The target is a helix-turn-helix domain-containing protein from the Rhizobium/Agrobacterium group: MGSGPLSLKTVHTPIGDIGMPNNTETPDTQIDLIWGAEEIAKVIGRSARVTFHLLTTGALPARKVGGRWVIERSKLIAFFTGSAS

The starting binder is a nanobody, its residues numbered sequentially along the chain shown: QVQLQESGGGLVQAGGSLRLSCAVSGSGILVNIMGWYRQAPGKQREFVASINYGGSTKYRDSVKGRFTISRDNAKNTVYLQMNSLKPEDTAVYYCNAEIISLVDEDYITNYWGQGTQVTVSS

Modelled complex:
């Protein structure tokens, strides 16, 4: 468990700015979130422009937390593989 | 090719109801914002209602409480339930859909239907 790189997630990003939810007590449970429109765009292989449009028009199942867009990776993938609609 | 098929218009007495439908067909697309506009003779086309992919709606003030927009994302179909119709609702109603290509980068455009006539008699 604690191998979590002191590097990436050790920053005390304020909860509102990072959108980090309370962890569950179950071991190895990890919420796989993608933070920011640019990172979301990389995952779906679309331009930042189209991605931002999808986010701001409510097309993607994303939330805005602390001024940043966030989406669970599994929901993003499901949306584009046809299971969402 | 993207096609919009409208239906449900007709003649109705004041106080009556109609339900418009607009189905969007096409491959490799996401149908994003969908909506209805209307145009009476001699007037500019005006916004009636819209609904985004997540279900959030907007309405022209004069139709709030009487008209309800909804959508079925599995069928790429938008509906406009029009209740308590008034003669001033008489117009050609046009479906509009914002289409995003799933295969072409940066392709976002709007398509219009052919229009369906709604006539409300007093």
């Amino acid at each position: 468990m604690g191998s979590g790189p002191l590097s990436l997630k050790t920053v005390h990003t304020p909860i509102g700015d990072i959108g980090m939810p309370n962890n569950t007590e179950t071991p190895d449970t990890q919420i796989d979130l993608i933070w920011g429109a640019e990172e979301i765009a990389k995952v779906i292989g679309r331009s930042a422009r189209v991605t931002f449009h999808l986010l701001t028009t409510g097309a993607l199942p994303a939330r805005k937390v602390g001024g940043r867009w966030v989406i669970e990776r599994s929901k993003l993938i499901a949306f584009f593989t046809g299971s969402a609609s | 090719q993207v096609q919009l098929q409208e239906s449900g218009g007709g003649l109705v007495q004041a106080g009556g109801s109609l339900r418009l439908s607009c189905a969007v067909s096409g491959s490799g697309i996401l149908v994003n914002i969908m909506g209805w506009y209307r145009q009476a003779p001699g007037k500019q086309r005006e916004f009636v209602a819209s609904i985004n992919y997540g279900g959030s709606t907007k309405y022209r003030d004069s139709v709030k409480g009487r008209f309800t927009i909804s959508r079925d994302n599995a069928k790429n179909t938008v509906y406009l339930q029009m209740n308590s119709l008034k003669p001033e609702d008489t117009a050609v109603y046009y479906c509009n859909a914002e289409i995003i290509s799933l295969v072409d980068e940066d392709y976002i455009t709007n398509y219009w239907g052919q229009g369906t006539q709604v006539t409300v008699s007093s």

All structures and binding effects described here were computed, and none was measured.

## Variant 1: Glu98Tyr and Ser101Pro

The model says Glu98Tyr and Ser101Pro together greatly weaken the interface with the target, so the starting design stayed the reference. Both positions are in CDR3. In the reference, Glu98 hydrogen-bonded to target His53 and lay against it, while the backbone of Ser101 hydrogen-bonded to target Arg46. The variant could not be placed reliably, so its new contacts are unknown. Tyrosine lacks glutamate's charge and proline stiffens the backbone; either could plausibly have cost something, and the pair cannot be separated.

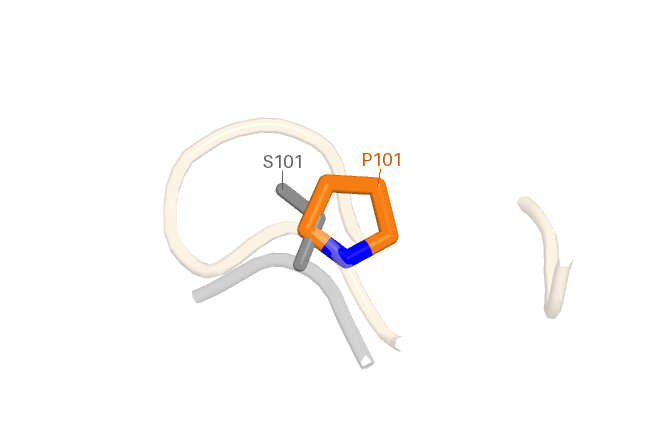
Close-up of Ser101Pro, with the old side chain in gray and the new one in orange; target residues would be blue, but none is close enough to be drawn. Here and below, any dashes link polar atoms that lie close in one sampled model; the text counts only contacts that most of the models share.

## Variant 2: Ile108Phe

Following Ile108Phe, binding to the target was predicted to be reduced, and the reference was kept. Ile108, late in CDR3, packed against Val50 and His53 of the target. No trustworthy placement came out for the phenylalanine version. The likely problem is size: the new side chain is still hydrophobic, but it is bulkier and flat, and may not fit where isoleucine did.

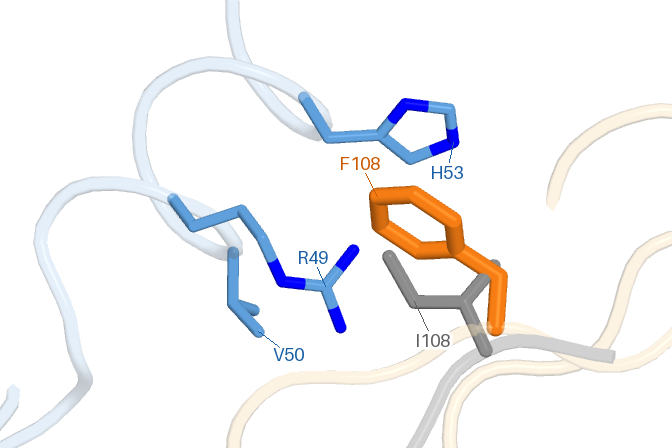
Ile108Phe laid onto the earlier design's pose, near target residues Arg49, Val50 and His53.

## Variant 3: Asn32Arg and Tyr107Gln

With Asn32Arg and Tyr107Gln, the binder was predicted to hold the target far less firmly, and the reference did not change. Asn32 in CDR1 made a hydrogen bond to target Thr57, whereas Tyr107 in CDR3 only grazed target Arg49. The model gave no dependable pose for the pair. Arginine is much longer than asparagine and carries a positive charge, so it may have been hard to accommodate beside Thr57, though the glutamine could also have contributed.

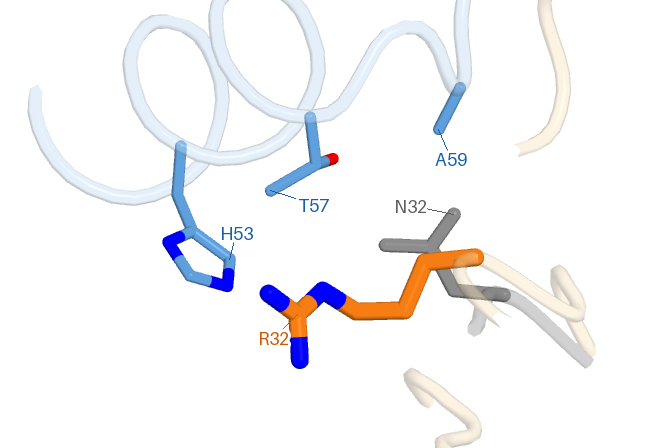
Close-up of Asn32Arg, with target residues His53, Thr57 and Ala59.

## Variant 4: Asp104Ile and Glu105Tyr

Against the reference, Asp104Ile combined with Glu105Tyr likely wins on binding, and the double mutant became the new reference. Both residues are in CDR3. Position 104 made only slight contact with target Arg46 before and after. Position 105 changed more: Glu105 had lightly touched Gly45, Arg46 and Ser47 of the target, while Tyr105 packed against all three and formed a backbone-to-backbone hydrogen bond with Ser47. The broad aromatic ring probably covers this loop better than glutamate did, but isoleucine's share was not isolated.

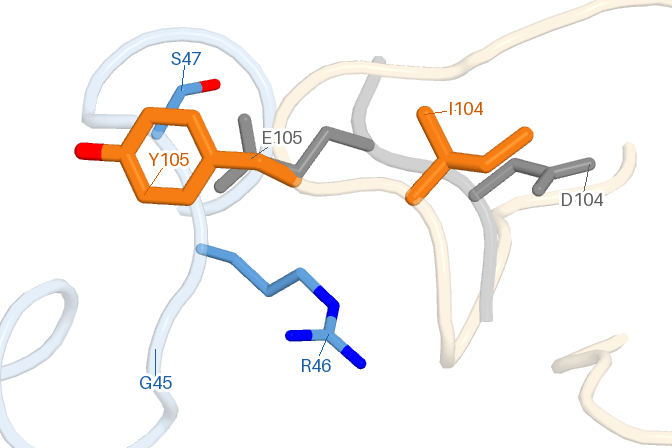
Close-up of Glu105Tyr and Asp104Ile, with target residues Gly45, Arg46 and Ser47.

## Variant 5: Tyr53Val and Asp106His

The model says Tyr53Val and Asp106His together greatly weaken the interface with the target; neither was carried forward. Tyr53, in CDR2, packed on Ala59 and Phe79 of the target. Asp106, in CDR3, hydrogen-bonded to Ser47 and formed a salt bridge with Arg49. The variant's own contacts could not be read with any confidence. Histidine cannot supply aspartate's negative charge, a plausible loss opposite Arg49, while valine offers less surface than tyrosine.

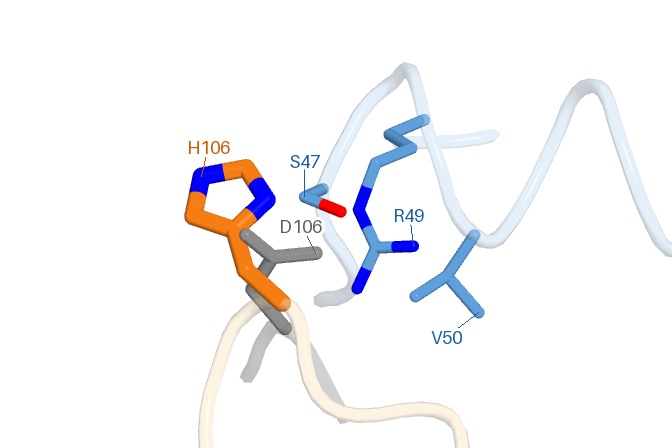
Asp106His laid onto the earlier design's pose, near target residues Ser47, Arg49 and Val50.

## Variant 6: Tyr53Trp and Asp106Ser

Following Tyr53Trp and Asp106Ser, binding to the target was predicted to be greatly reduced, leaving the reference in place. The same two positions were involved, and again the complex could not be positioned reliably. Tryptophan keeps an aromatic ring at position 53, but serine, though polar, has no charge to pair with target Arg49. That missing charge is a reasonable suspect, not a proven one, since both residues changed at once.

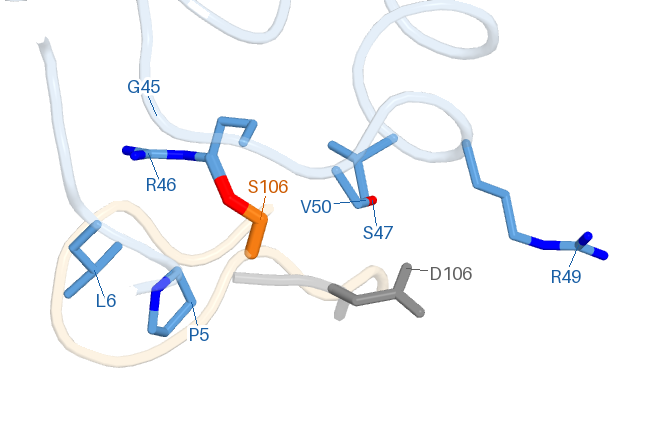
Close-up of Asp106Ser, with the surrounding target residues including Arg46, Ser47, Arg49 and Val50.

## Variant 7: Thr109Asp

With Thr109Asp, the binder was predicted to hold the target more firmly, and the mutation was carried into the reference. Position 109 lies at the end of CDR3 and had no steady contact with the target, either as threonine or as aspartate. The contacts therefore do not explain the gain.

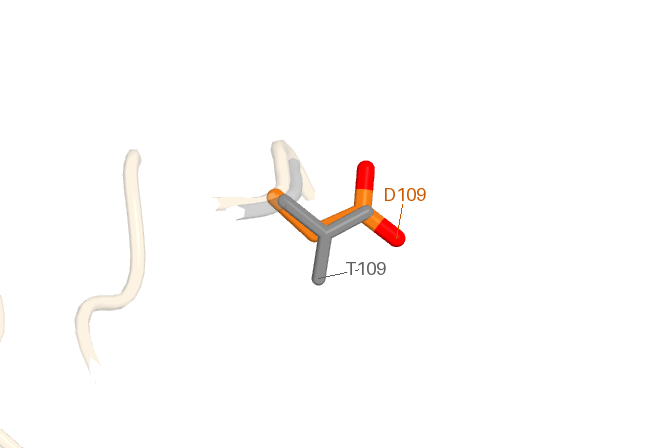
Close-up of Thr109Asp, where no target residue is close enough to be drawn.

## Variant 8: Gly54Ala and Leu102Asn

Against the reference, Gly54Ala with Leu102Asn likely loses on binding, so both were dropped. Position 54, in CDR2, lightly touched target Gly58 with either residue. Leu102, in CDR3, had packed on target Phe80 while its backbone hydrogen-bonded to Arg46. Asn102 kept the backbone bond but lost the packing. A polar side chain is probably a poor partner for Phe80, although the alanine was not tested separately.

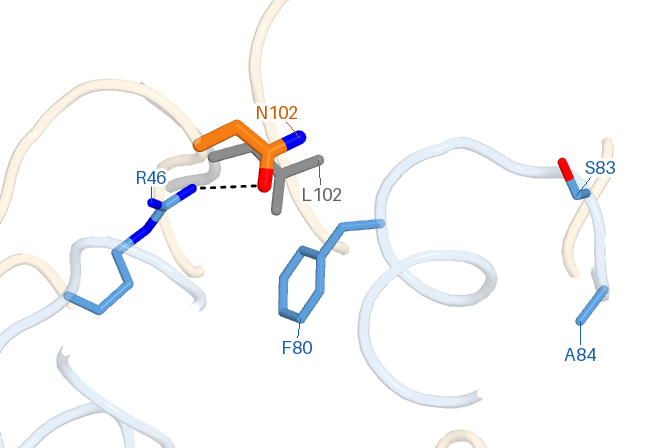
Close-up of Leu102Asn, with target residues Arg46, Phe80, Ser83 and Ala84.

## Variant 9: Asp106Phe

The model says Asp106Phe greatly weakens the interface with the target, and the reference stood. Here position 106 changed alone. Phe106 gave up the hydrogen bond to Ser47 and the salt bridge with Arg49; instead it packed on Arg46 and Phe80 of the target, with a backbone hydrogen bond to Arg46. The whole binder shifted, and Tyr53 lost its packing on Phe79. New hydrophobic contact apparently did not make up for the missing charge.

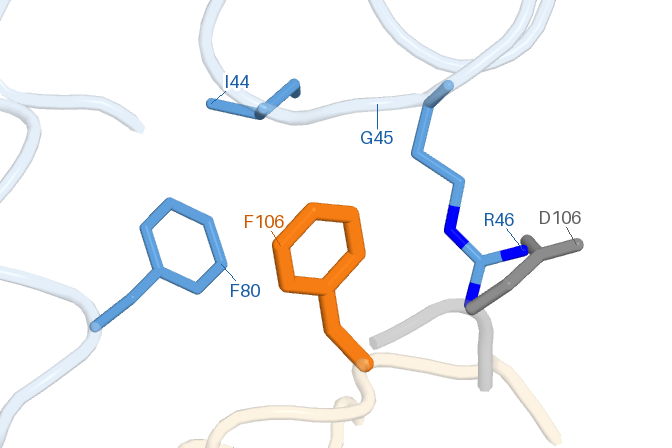
Asp106Phe with the old binder laid onto the new pose, near target residues Gly45, Arg46 and Phe80.

## Variant 10: Gly54Trp and Ile100Glu

Following Gly54Trp and Ile100Glu, binding to the target was predicted to be greatly reduced, and the reference was unchanged. Gly54 made only slight contact with target Gly58, while Ile100 in CDR3 packed on target Leu54. No reliable pose emerged. Placing a charged glutamate against a hydrophobic leucine is an unfavorable exchange and may account for part of the loss; the large tryptophan may account for some as well.

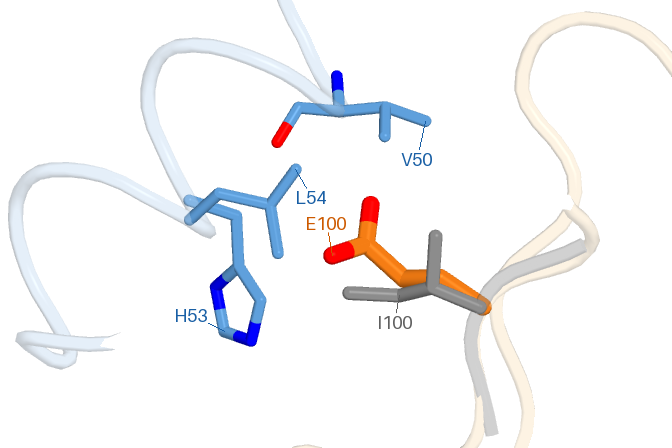
Ile100Glu laid onto the earlier design's pose, near target residues Val50, His53 and Leu54.

## Variant 11: Tyr53Gly and Tyr105Gly

With Tyr53Gly and Tyr105Gly, the binder was predicted to hold the target less firmly, so both tyrosines were retained. Gly53 lost the packing on Ala59 and Phe79, keeping only a backbone-to-backbone hydrogen bond with target Thr57. Gly105 was left with a glancing contact to Arg46. The pose shifted, and the salt bridge between Asp106 and target Arg49 disappeared. Glycine has no side chain to replace either aromatic ring, which probably explains much of the loss, but not how it divides between the two.

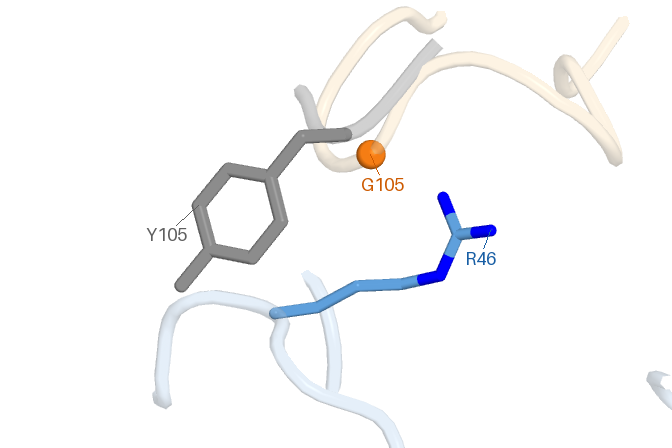
Tyr105Gly with the old binder laid onto the new pose, near target residue Arg46.

## Variant 12: Ile33Asn and Ile108Trp

Against the reference, Ile33Asn with Ile108Trp likely loses on binding by a wide margin, and neither was kept. Ile33 in CDR1 packed on target Thr57, and Ile108 packed on Arg49, Val50 and His53. The variant's placement was too uncertain to interpret. Tryptophan, like the phenylalanine tried earlier at position 108, is larger than isoleucine and may be too big for the space, but asparagine's part remains open.

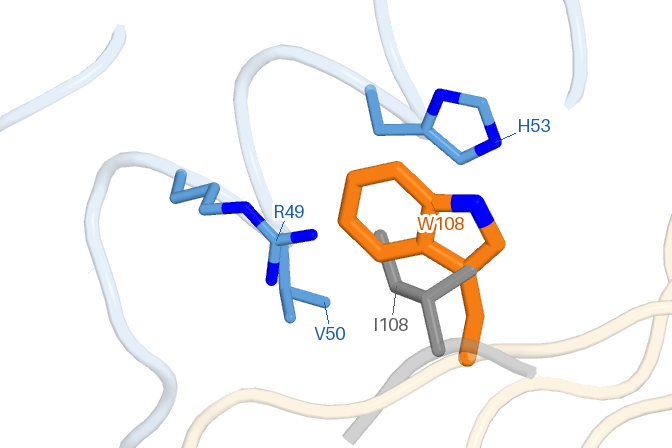
Close-up of Ile108Trp, with target residues Arg49, Val50 and His53.

## Variant 13: Gly54Asn and Val103Thr

The model says Gly54Asn and Val103Thr together strengthen the interface with the target, and the pair joined the reference. Asn54 packed on target Gly58, which Gly54 had only touched. Position 103, in CDR3, made slight contact with target Arg46 both before and after. The extra contact from asparagine's side chain is the visible difference and a likely contributor, though threonine's effect was not separated from it.

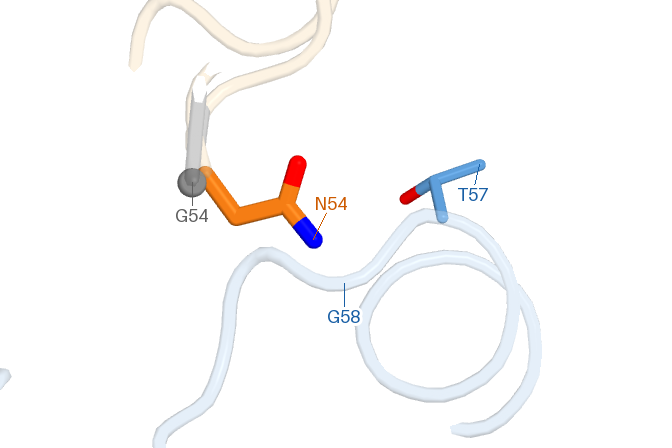
Close-up of Gly54Asn, with target residues Thr57 and Gly58.

## Variant 14: Tyr107Asp and Ile108Glu

Following Tyr107Asp and Ile108Glu, binding to the target was predicted to be greatly reduced, and the reference remained. Glu108 gained a salt bridge with target Arg49 but lost isoleucine's packing on Val50 and His53. Asp107 lost the slight contacts Tyr107 had made with Arg49 and Val50. Elsewhere, Leu30 no longer packed on Leu54, nor Tyr53 on Phe79. One added charge pair seems not to have offset the lost hydrophobic packing.

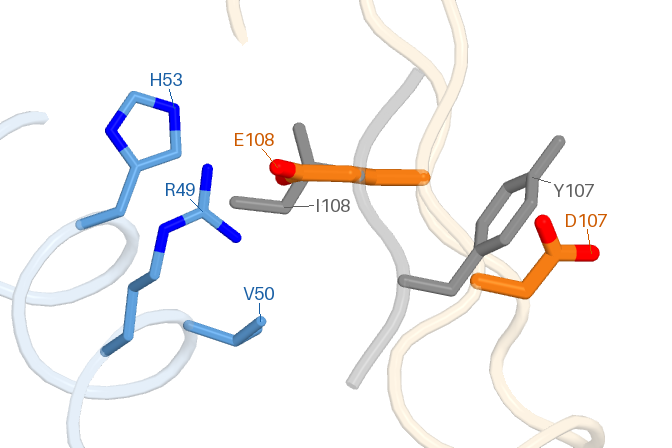
Close-up of Ile108Glu and Tyr107Asp, with target residues Arg49, Val50 and His53.

## Variant 15: Ile100Leu and Tyr105Arg

With Ile100Leu and Tyr105Arg, the binder was predicted to hold the target far less firmly, so the reference was retained. Leu100 still packed on target Leu54 but no longer on Val50. Arg105 hydrogen-bonded to the backbone of Gly45 and packed there, losing tyrosine's contacts with Arg46 and Ser47. Asp106 also lost its salt bridge with Arg49. A positive side chain is probably unwelcome near target Arg46, but this pair alone cannot show which mutation did the harm.

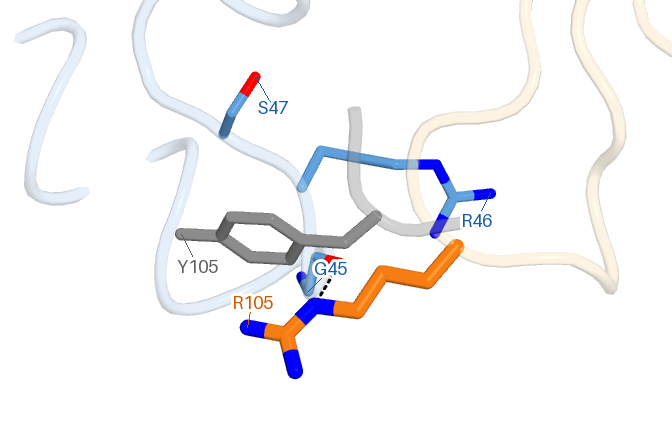
Close-up of Tyr105Arg, here in the variant with Ile100Leu, with target residues Gly45, Arg46 and Ser47.

## Variant 16: Leu30Pro

Against the reference, Leu30Pro likely loses on binding by a wide margin, and leucine was kept. Leu30, in CDR1, packed on Leu54 and Phe79 of the target; Pro30 reached only Phe79. The pose shifted: Asn32 now hydrogen-bonded to His53, while Glu98 lost its packing on that residue and Tyr53 its packing on Phe79. Proline is smaller and more rigid than leucine, which may have disturbed both the local contact and the loop.

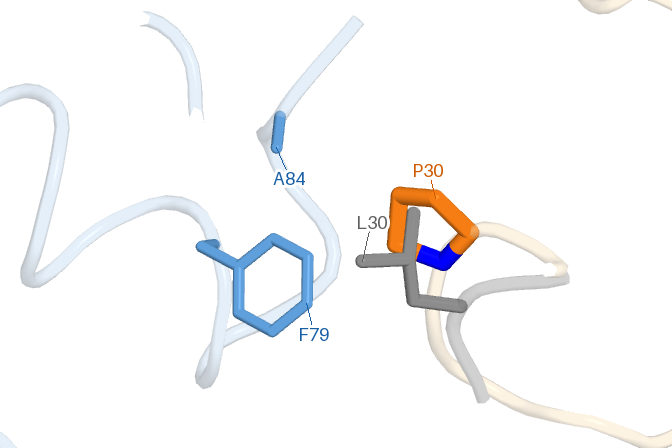
Leu30Pro with the old binder laid onto the new pose, near target residues Phe79 and Ala84.

## Variant 17: Tyr105Arg

The model says Tyr105Arg, now on its own, greatly weakens the interface with the target; the reference stayed as it was. Arg105 packed on Gly45 and Arg46 but lost both the packing and the backbone-to-backbone hydrogen bond with Ser47. The salt bridge between Asp106 and target Arg49 was lost too. Arginine alone was thus enough for a large predicted loss, plausibly because it puts like charges close together.

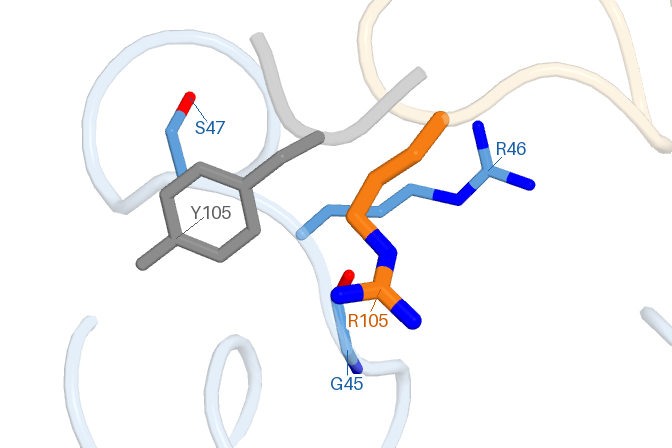
Close-up of Tyr105Arg as a single mutation, with target residues Gly45, Arg46 and Ser47.

## Variant 18: Ile108Leu

Following Ile108Leu, binding to the target was predicted to be greatly reduced, and isoleucine stayed in the reference. Leu108 only skimmed His53, losing the packing on Arg49 and Val50. Leu30 also lost Leu54, and Tyr53 lost Phe79. Leucine matches isoleucine in size and hydrophobicity but branches differently, so shape seems to matter here.

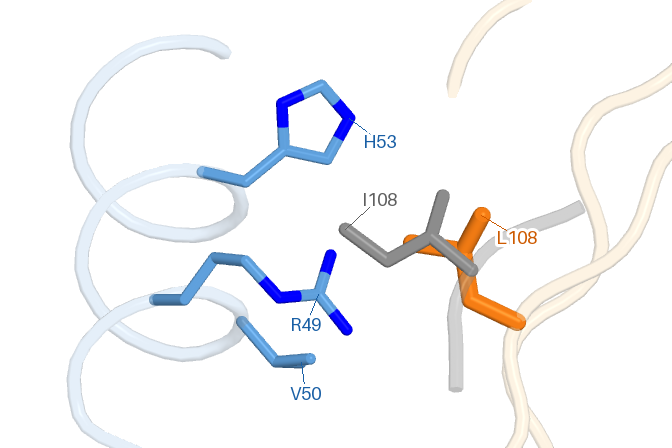
Close-up of Ile108Leu, with target residues Arg49, Val50 and His53.

## Variant 19: Leu30Tyr and Ser101Glu

With Leu30Tyr and Ser101Glu, the binder was predicted to hold the target far less firmly, and the reference was not replaced. Leu30 had packed on Leu54 and Phe79, and the backbone of Ser101 had hydrogen-bonded to Arg46. The new complex had no dependable placement. Tyrosine is bulkier and more polar than leucine, a possible source of trouble, but the two mutations cannot be told apart.

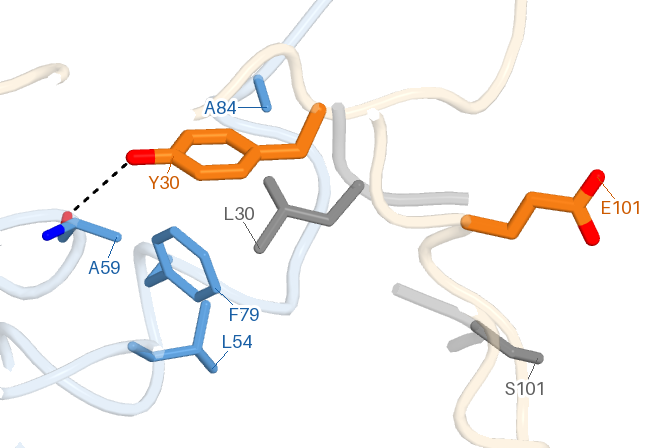
Close-up of Leu30Tyr and Ser101Glu, with target residues Leu54, Ala59, Phe79 and Ala84.

## The best design

The best design overall was the reference set by Gly54Asn and Val103Thr, which also carries Asp104Ile, Glu105Tyr and Thr109Asp. It is predicted to bind far better than the starting nanobody: QVQLQESGGGLVQAGGSLRLSCAVSGSGILVNIMGWYRQAPGKQREFVASINYNGSTKYRDSVKGRFTISRDNAKNTVYLQMNSLKPEDTAVYYCNAEIISLTIYDYIDNYWGQGTQVTVSS

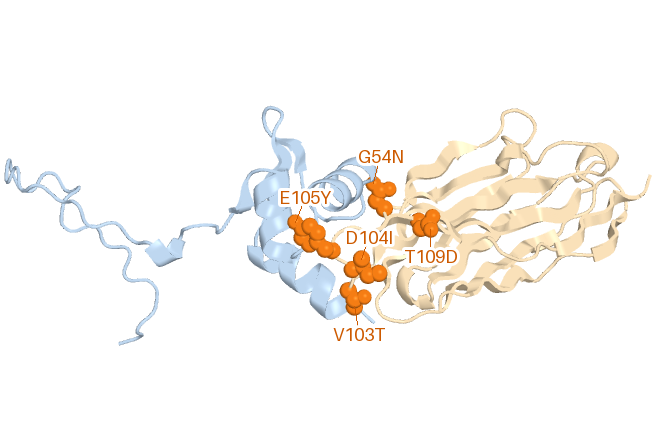
The whole final complex, with the target in pale blue, the binder in pale orange and the side chains that differ from the start as orange spheres.

## What this target wants from a binder

The predictions favor a mostly hydrophobic binding surface with a few well-placed polar and charged groups. Binder position 108 needs isoleucine: phenylalanine and leucine each lost ground alone, and tryptophan and glutamate did so in pairs. Position 30 favors leucine against target Leu54 and Phe79; proline alone was costly. Keeping Ile100 near Val50 and Leu54, and Leu102 against Phe80, also looks sensible, though changes there were tested only in pairs.

Position 106 favors aspartate, which pairs with target Arg49 and hydrogen-bonds to Ser47. Phenylalanine alone was much worse, and the pairs containing histidine or serine also fell short. Position 105 favors tyrosine over the Gly45 to Ser47 loop. Arginine there was harmful by itself, so positive charge is best avoided at that spot.

Tyr53 is worth keeping beside Ala59 and Phe79, and Asn32 beside Thr57, but with less certainty, because each was changed only alongside another residue. The same caution applies to Glu98, which meets His53, and to asparagine at 54, which reaches Gly58. Aspartate at 109 is favored on its own evidence, for reasons the contacts do not reveal.